A lone aromatic residue, a phenylalanine, marks this mostly helical site on a STAS domain-containing protein from an unclassified Streptomyces. Around it lie greasy side chains and a pair of arginines. The binder is an 84-residue minibinder. All structures here are computed, as is every judgement that binding rises, falls or holds.

Target sequence: MASPSSSYGDQAPDRHGSGPACDSRLAVTVTTGESGRSRVVVVGEIDLEEAPAFRVALDSALGAATGLDLDLTRVSFCDCSCLRVLMEIHFAALASGRTVAVSAASRCVWRLLDLTGTGEMLTAAGSGPLAGAGEGGL

Starting binder: GKAEDIKLIRRLFKFMVEEYGESDFDDDALEEIFEKFEELLKKISEDDIDDDELEEIKELIKEYFQKKYGDKKKELYKKAAKNN

The predicted pose of the binder on its target:
């Protein structure tokens, strides 16, 4: 008489895309360091479509750590949606007494940060060498 | 180079307009920045911008972000001081 209410196959949504998403353009890897800070390695492209996933990954990493060090050297494309996420996570961390710093970045990321003048804020906790990196002469 | 900067500037302007329209703050200084920004963007579209004007628009972009995020930074410092 007991019905196996786990007769899951009747209405279960099947995932028919057995391969990865065809445009897995963003990968985020989090490694917690000895100090309690996490290193976050970001690979790929961050545009309007990827920005929500990027923000969720950073929120999750920040919640588990005393701070984040972002390695953006493998970010091949970023736009203003990426910048918005970076600034939002920076202030979310500051509000909770934590720090988020960009410890290294690709050329496209640096160009965006330099043009907007946000690099000082985003690198202040992490590295002195990066603080001067945007001073290109003419 | 200059061409890459101009493309990024156009994207940043669109972003700034969207951010400003969603903001609760009304700031005469930001409105003046946007008015100057629109003037300079028109010169870019007419291929009538010189290097000094291009640097001026870059400084306006920096001023916008410093003002936008400086206010947020100031509010967070007030909270930090209160908690200390």
């Amino acid at each position: 008489m007991a019905s196996p209410s786990s007769s899951y196959g009747d209405q279960a949504p099947d995932r028919h895309g057995s391969g990865p998403a065809c445009d897995s353009r963003l990968a985020v890897t989090v490694t917690t360091g000895e100090s309690g800070r996490s290193r976050v390695v970001v690979v790929g492209e961050i545009d309007l479509e990827e920005a929500p996933a990027f923000r969720v990954a950073l929120d999750s990493a920040l919640g588990a750590a005393t701070g984040l060090d972002l390695d953006l050297t493998r970010v091949s494309f970023c736009d203003c949606s990426c910048l918005r996420v970076l600034m939002e996570i920076h202030f979310a961390a500051l509000a909770s007494g934590r720090t988020v710093a960009v410890s290294a970045a690709s050329r496209c990321v640096w160009r965006l940060l330099d043009l907007t003048g946000t690099g000082e804020m985003l690198t202040a906790a992490g590295s002195g060498p990066l603080a001067g990196a945007g001073e290109g002469g003419l | 180079g200059k061409a890459e900067d101009i493309k990024l500037i156009r994207r940043l302007f669109k972003f700034m307009v969207e951010e400003y329209g969603e903001s609760d703050f009304d700031d005469d200084a930001l409105e003046e920045i946007f008015e100057k920004f629109e003037e300079l963007l028109k010169k870019i579209s007419e291929d009538d911008i010189d290097d000094d004007e291009l640097e001026e628009i870059k400084e306006l972009i920096k001023e916008y972000f410093q003002k936008k995020y400086g206010d947020k930074k100031k509010e967070l410092y007030k909270k930090a001081a209160k908690n200390n």

Binder helix 1 pairs E4 and D5 with target R111, and E19 and E22 with target R84, placing L8, L12 and F15 between them. Helix 3 runs from target L115 and T116 across to F91. Each candidate is compared with the parent sequence, the best design so far.

## Candidate 1

Q: How do G1Y, L8F, K62V and F65M alter recognition of the target?

A: Predicted recognition worsens sharply, and no reliable complex emerges. In the parent, binder L8 rests on target R111, L112 and L115, and F65 on L83, T116 and T118. Reshaping both may spoil the fit, though no mutation is isolated.

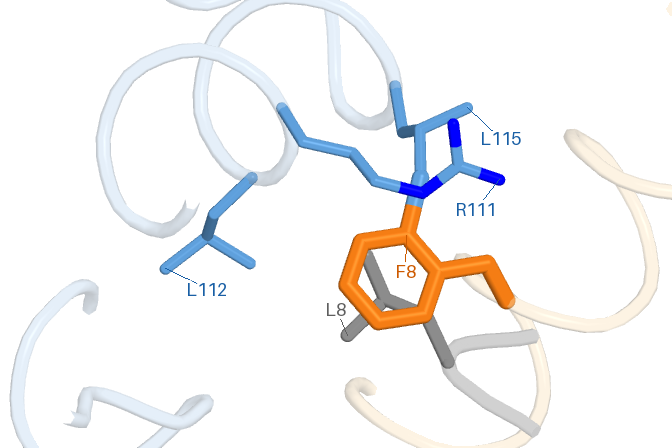
L8F beside target R111, L112 and L115, with the old side chain gray, the new one orange and target residues blue. These views use one predicted model apiece and draw its polar contacts as dashes; the text follows the consensus of the predictions, so the two can differ.

## Candidate 2

Q: Can the E4R, E19R variant out-bind the parent sequence?

A: No, it is predicted to fall short. Both salt bridges give way to like-charge encounters: binder R4 near target R107 and R111, and R19 near R84. Repulsion is the likely cost, and binder E22 also loses its bridge to R84.

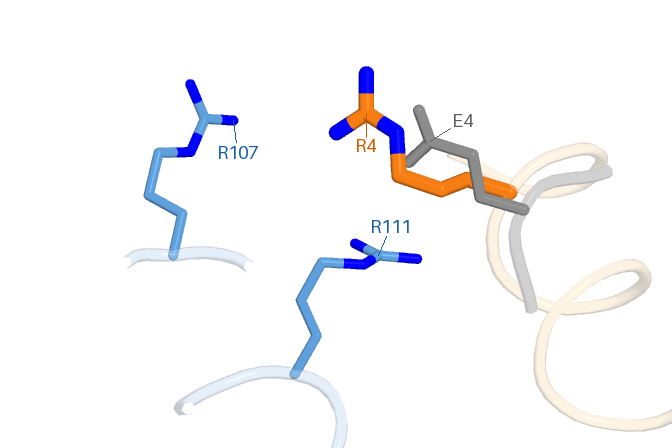
E4R beside target R107 and R111.

## Candidate 3

Q: I'm worried F65L and Y69K might wreck binding. Should I be?

A: Yes, predicted binding falls steeply, leaving no trustworthy pose. Binder Y69 ordinarily lies against target M87, F91 and M121. Putting a charge there while shrinking neighbouring F65 probably undermines the hydrophobic centre.

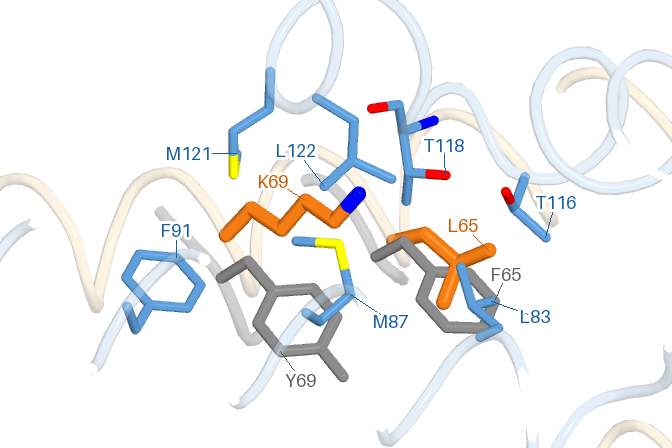
Y69K and F65L overlaid on the parent's pose, near target L83, M87, F91 and M121.

## Candidate 4

Q: Does the E22K, K73R variant bind more tightly than the parent?

A: No, computed binding is essentially unchanged. Binder position 22 gives up its salt bridge to target R84, while R73 keeps F91 and reaches L94. Either the effects cancel or neither matters much.

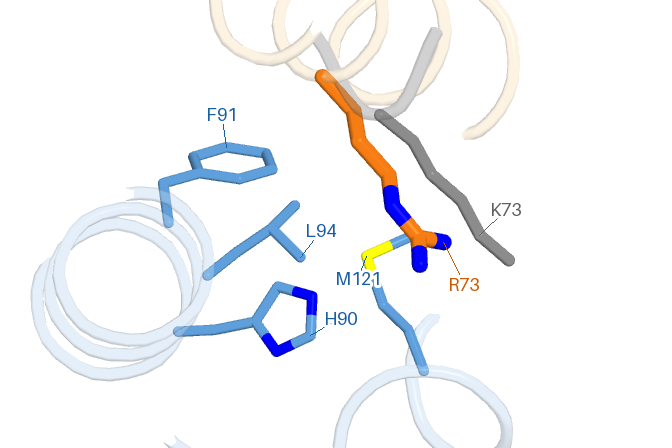
K73R beside target F91 and L94.

## Candidate 5

Q: Does the E4P, E19F, K58R, I61V variant retain less affinity than the parent?

A: Yes, far less is predicted, and its placement is uncertain. The binder gives up acids facing target R111 and R84 and shortens I61, which meets T116. Proline may also disturb helix 1.

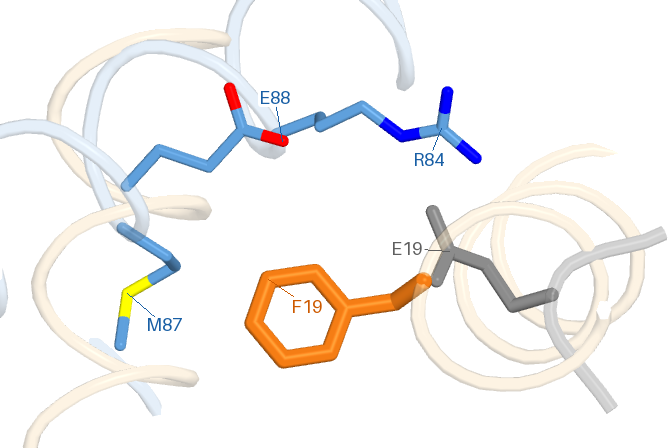
E19F overlaid on the parent's pose, near target R84, M87 and E88.

## Candidate 6

Q: I'm tempted to drop the L8E, K62E, F65Q, Y69R variant. Would I miss a better binder?

A: No, drop it; predicted binding collapses, with no dependable pose. Binder L8, F65 and Y69 all cover largely nonpolar target surface, where burying polar replacements is probably costly.

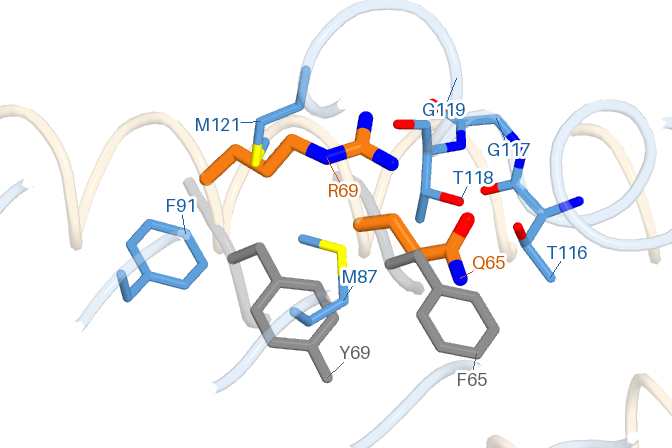
Y69R and F65Q overlaid on the parent's pose, near target M87, F91 and T118.

## Candidate 7

Q: How do I9V, R11K, L12W and L76W alter recognition?

A: Modelled recognition is much poorer, and the binder finds no convincing position. Binder L12 normally nestles among target C80, L112, L115 and T116, where tryptophan may be too large. L76W, facing F91, L94 and A95, could contribute too.

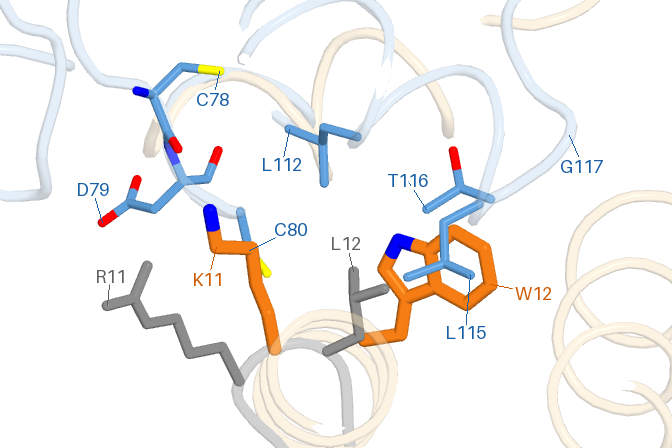
L12W and R11K overlaid on the parent's pose, near target C80, L112 and L115.

## Candidate 8

Q: Can the E19R, K62E variant out-bind the parent?

A: No, it is predicted to fall far short, without a credible complex. E19R still allowed a pose in candidate 2, so suspicion falls on K62E. It replaces a lysine lying along target L115 and G117 with an acid near D114.

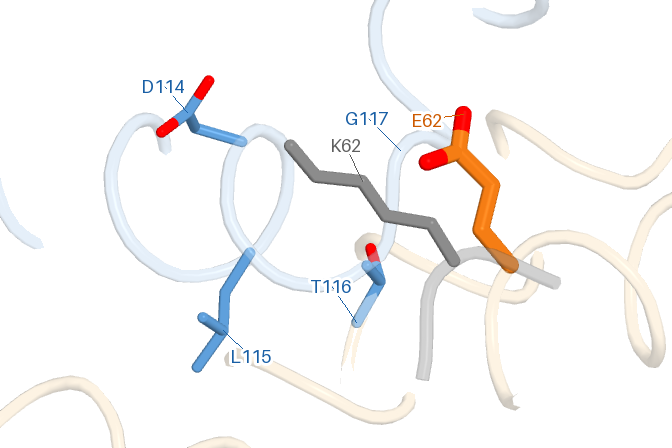
K62E overlaid on the parent's pose, near target D114, L115 and G117.

## Candidate 9

Q: Should I worry that E19L and Y77M might wreck binding?

A: No, they are predicted to enhance it, and this becomes the parent sequence. Binder L19 only grazes target R84, so the old salt bridge appears dispensable. Position 77 makes no lasting contact before or after, leaving the gain unexplained.

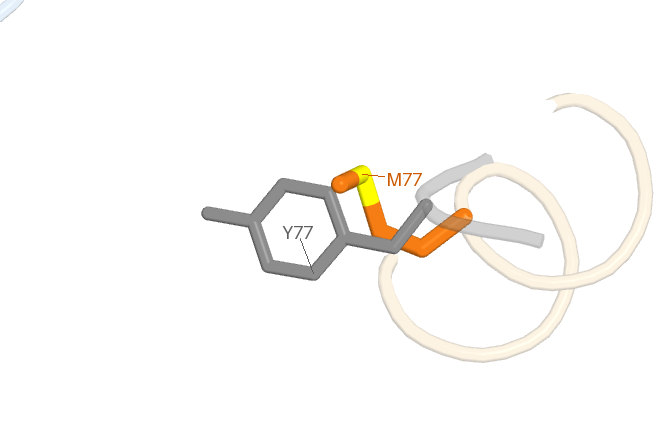
Y77M, with no target residue close enough to draw.

## Candidate 10

Q: Does the E4L, I9F, I61L, L76M variant bind more tightly than the parent?

A: No, predicted binding is much weaker and the pose unresolved. Binder E4, now paired with target R107, loses its charge, while side chains facing L115, T116 and F91 change shape. Any of these could be responsible.

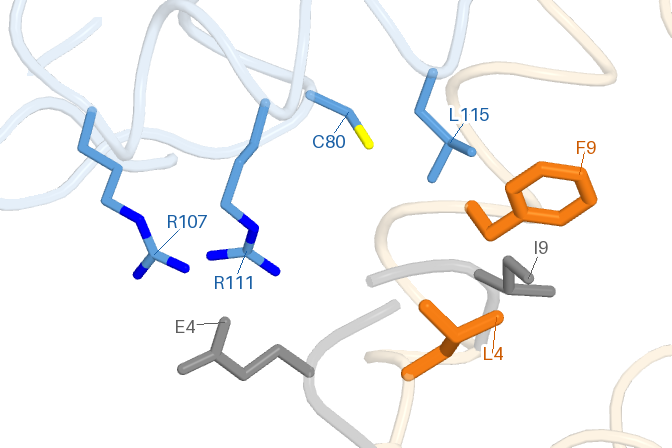
I9F and E4L overlaid on the parent's pose, near target R107, R111 and L115.

## Candidate 11

Q: Does the R11A, E22F variant retain less affinity than the parent?

A: Yes, it is predicted to retain less. Binder position 11 still skims target C80, but F22 forfeits the bridge to R84. Losing that bridge was tolerated in candidate 4, so it may matter more once E19 is gone.

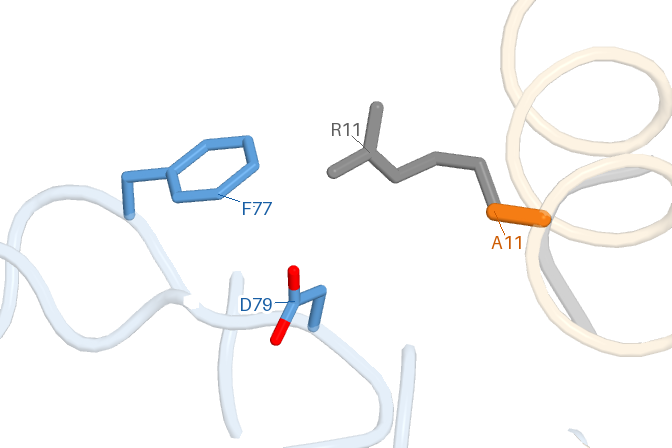
R11A near target F77 and D79.

## Candidate 12

Q: Would dropping the Y69F, L76V variant mean missing a better binder?

A: No, computed binding is about the same, and the parent stays. Binder F69 keeps target M87, F91 and M121 but loses T118, while V76 adds L94 and A95. The tyrosine hydroxyl seems unnecessary.

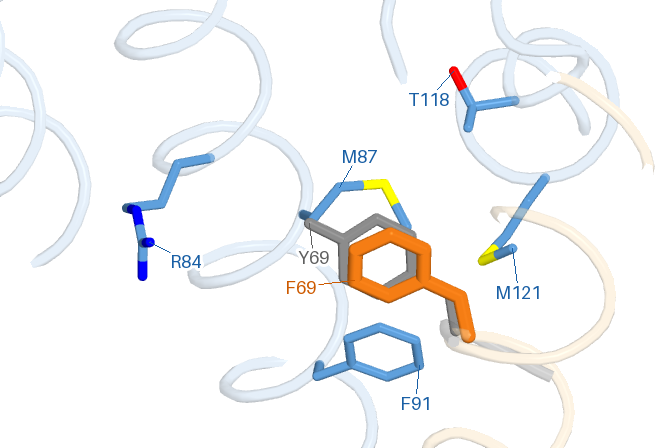
Y69F beside target M87, F91, T118 and M121.

## Candidate 13

Q: How do E4D and E18Y alter recognition?

A: Predicted recognition worsens. The shorter binder D4 loses the bridge to target R107 and only brushes R111, suggesting that reach matters as well as charge. Y18 hydrogen-bonds to R84, but binder F15 loses contact with that arginine.

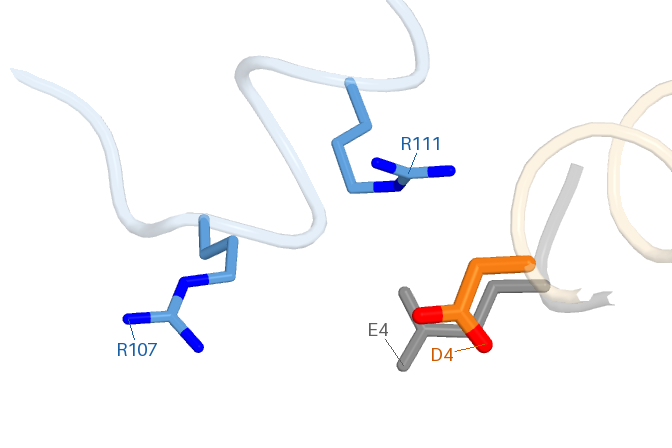
E4D near target R107 and R111.

## Candidate 14

Q: Can the R11Q, F65H variant out-bind the parent?

A: No, it trails badly in the prediction, with no settled pose. Binder R11 is peripheral, whereas F65 presses on target T116 and T118. The smaller, more polar histidine is the likelier cause.

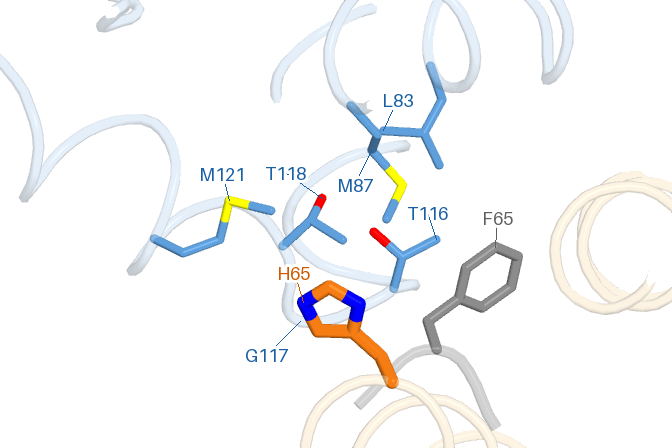
F65H near target L83, M87, T116 and T118.

## Candidate 15

Q: I'm worried about L19K and F65Y. Might they wreck binding?

A: Yes, a large loss is predicted, and no reliable complex forms. Binder K19 would bring positive charge toward target R84, and Y65 a hydroxyl into the packing around T116 and T118. Either could hurt.

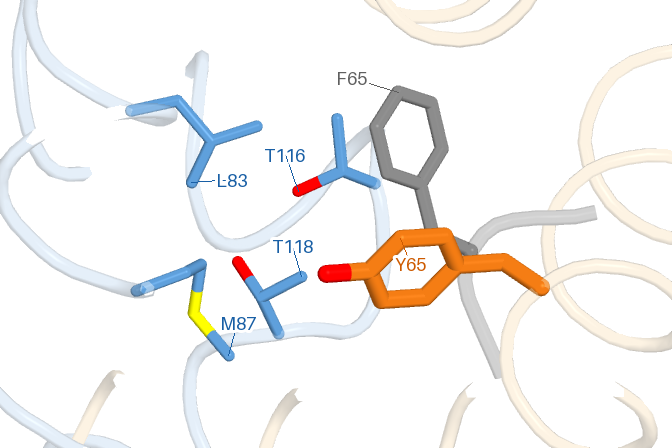
F65Y overlaid on the parent's pose, near target L83, M87, T116 and T118.

## Candidate 16

Q: Does the D5Y, F65S, K72E, L76W variant bind more tightly than the parent?

A: No, modelled binding is far weaker and the placement doubtful. Serine probably leaves a hollow where binder F65 meets target T116 and T118. The simultaneous changes facing R111 and F91 prevent firm blame.

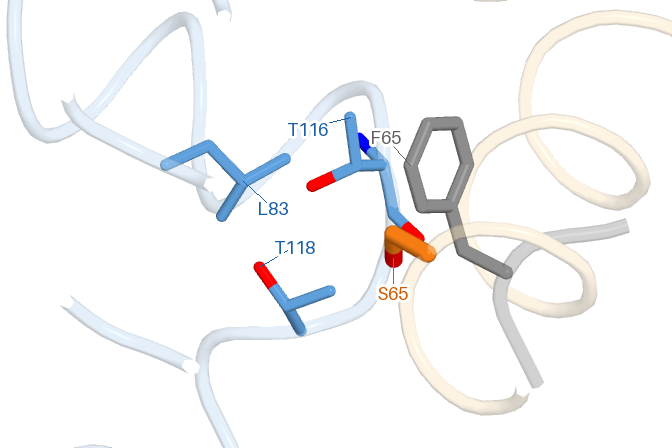
F65S overlaid on the parent's pose, near target L83, T116 and T118.

## Candidate 17

Q: Does the F37L, Y69M variant retain less affinity than the parent?

A: No, it is predicted to hold more, and both mutations carry forward. Binder M69 keeps target M87, F91, T118 and M121 and reaches L122, while F65 gains M87. Flexible methionine may settle more deeply than a ring, though F37L, away from the interface, could help indirectly.

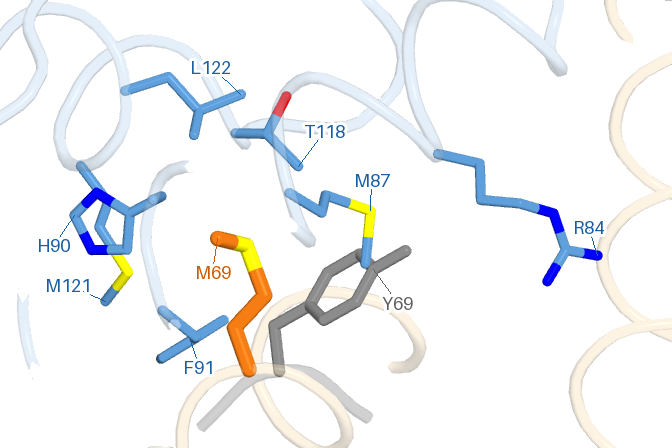
Y69M among target M87, F91, T118, M121 and L122.

## Candidate 18

Q: I'm tempted to drop the R11Q, K14G, L76V, A80V variant. Would I miss a better binder?

A: Yes, keep it; predicted binding improves, making it the new parent. Binder V76 adds target A95 to F91 and L94, and V80 newly meets A95. Q11 lightly touches D79 and C80, and G14 has no stable contact. Extended nonpolar packing plausibly helps, though L76V brought no net gain in candidate 12.

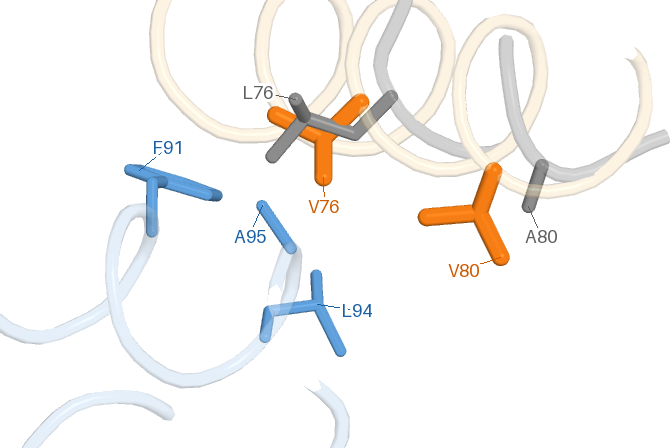
L76V and A80V beside target F91, L94 and A95.

## What the target wants

Candidate 18 is the best design overall, with a confidently modelled interface and far better predicted binding than the start. It carries R11Q, K14G, E19L, F37L, Y69M, L76V, Y77M and A80V.

Final binder: GKAEDIKLIRQLFGFMVELYGESDFDDDALEEIFEKLEELLKKISEDDIDDDELEEIKELIKEYFQKKMGDKKKEVMKKVAKNN

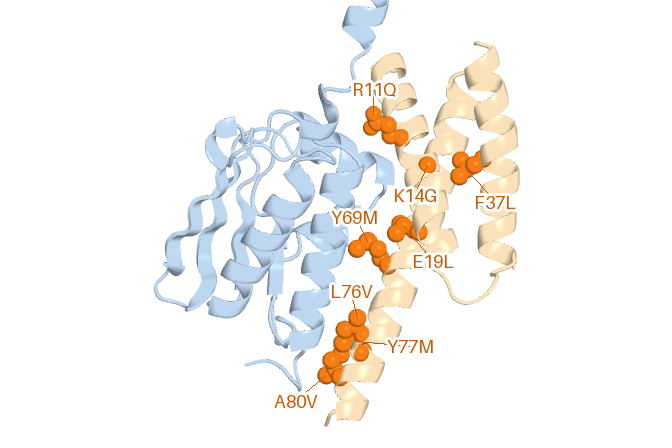
The final complex, with the target pale blue, the binder pale orange and side chains that differ from the start as orange spheres.

The predictions favor a hydrophobic centre. Keep binder L8 and L12 against target L112 and L115, F15 against C80, L83 and M87, and I61 and K62 along T116. Keep F65 over L83, M87, T116 and T118: every candidate replacing it fares far worse, although each carries other mutations. Position 69 suits an uncharged, greasy side chain, with methionine reaching L122. Valines at 76 and 80, together with M77, cover the F91, L94 and A95 end.

At the rim, the predictions favor acids: binder E4 and D5 for target R111, and E18 and E22 for R84, while position 19 accepts leucine. Avoid positive charge at binder positions 4, 19 and 69, an acid at 62, and tryptophan at 12 or 76, bearing in mind that all were tested alongside other mutations.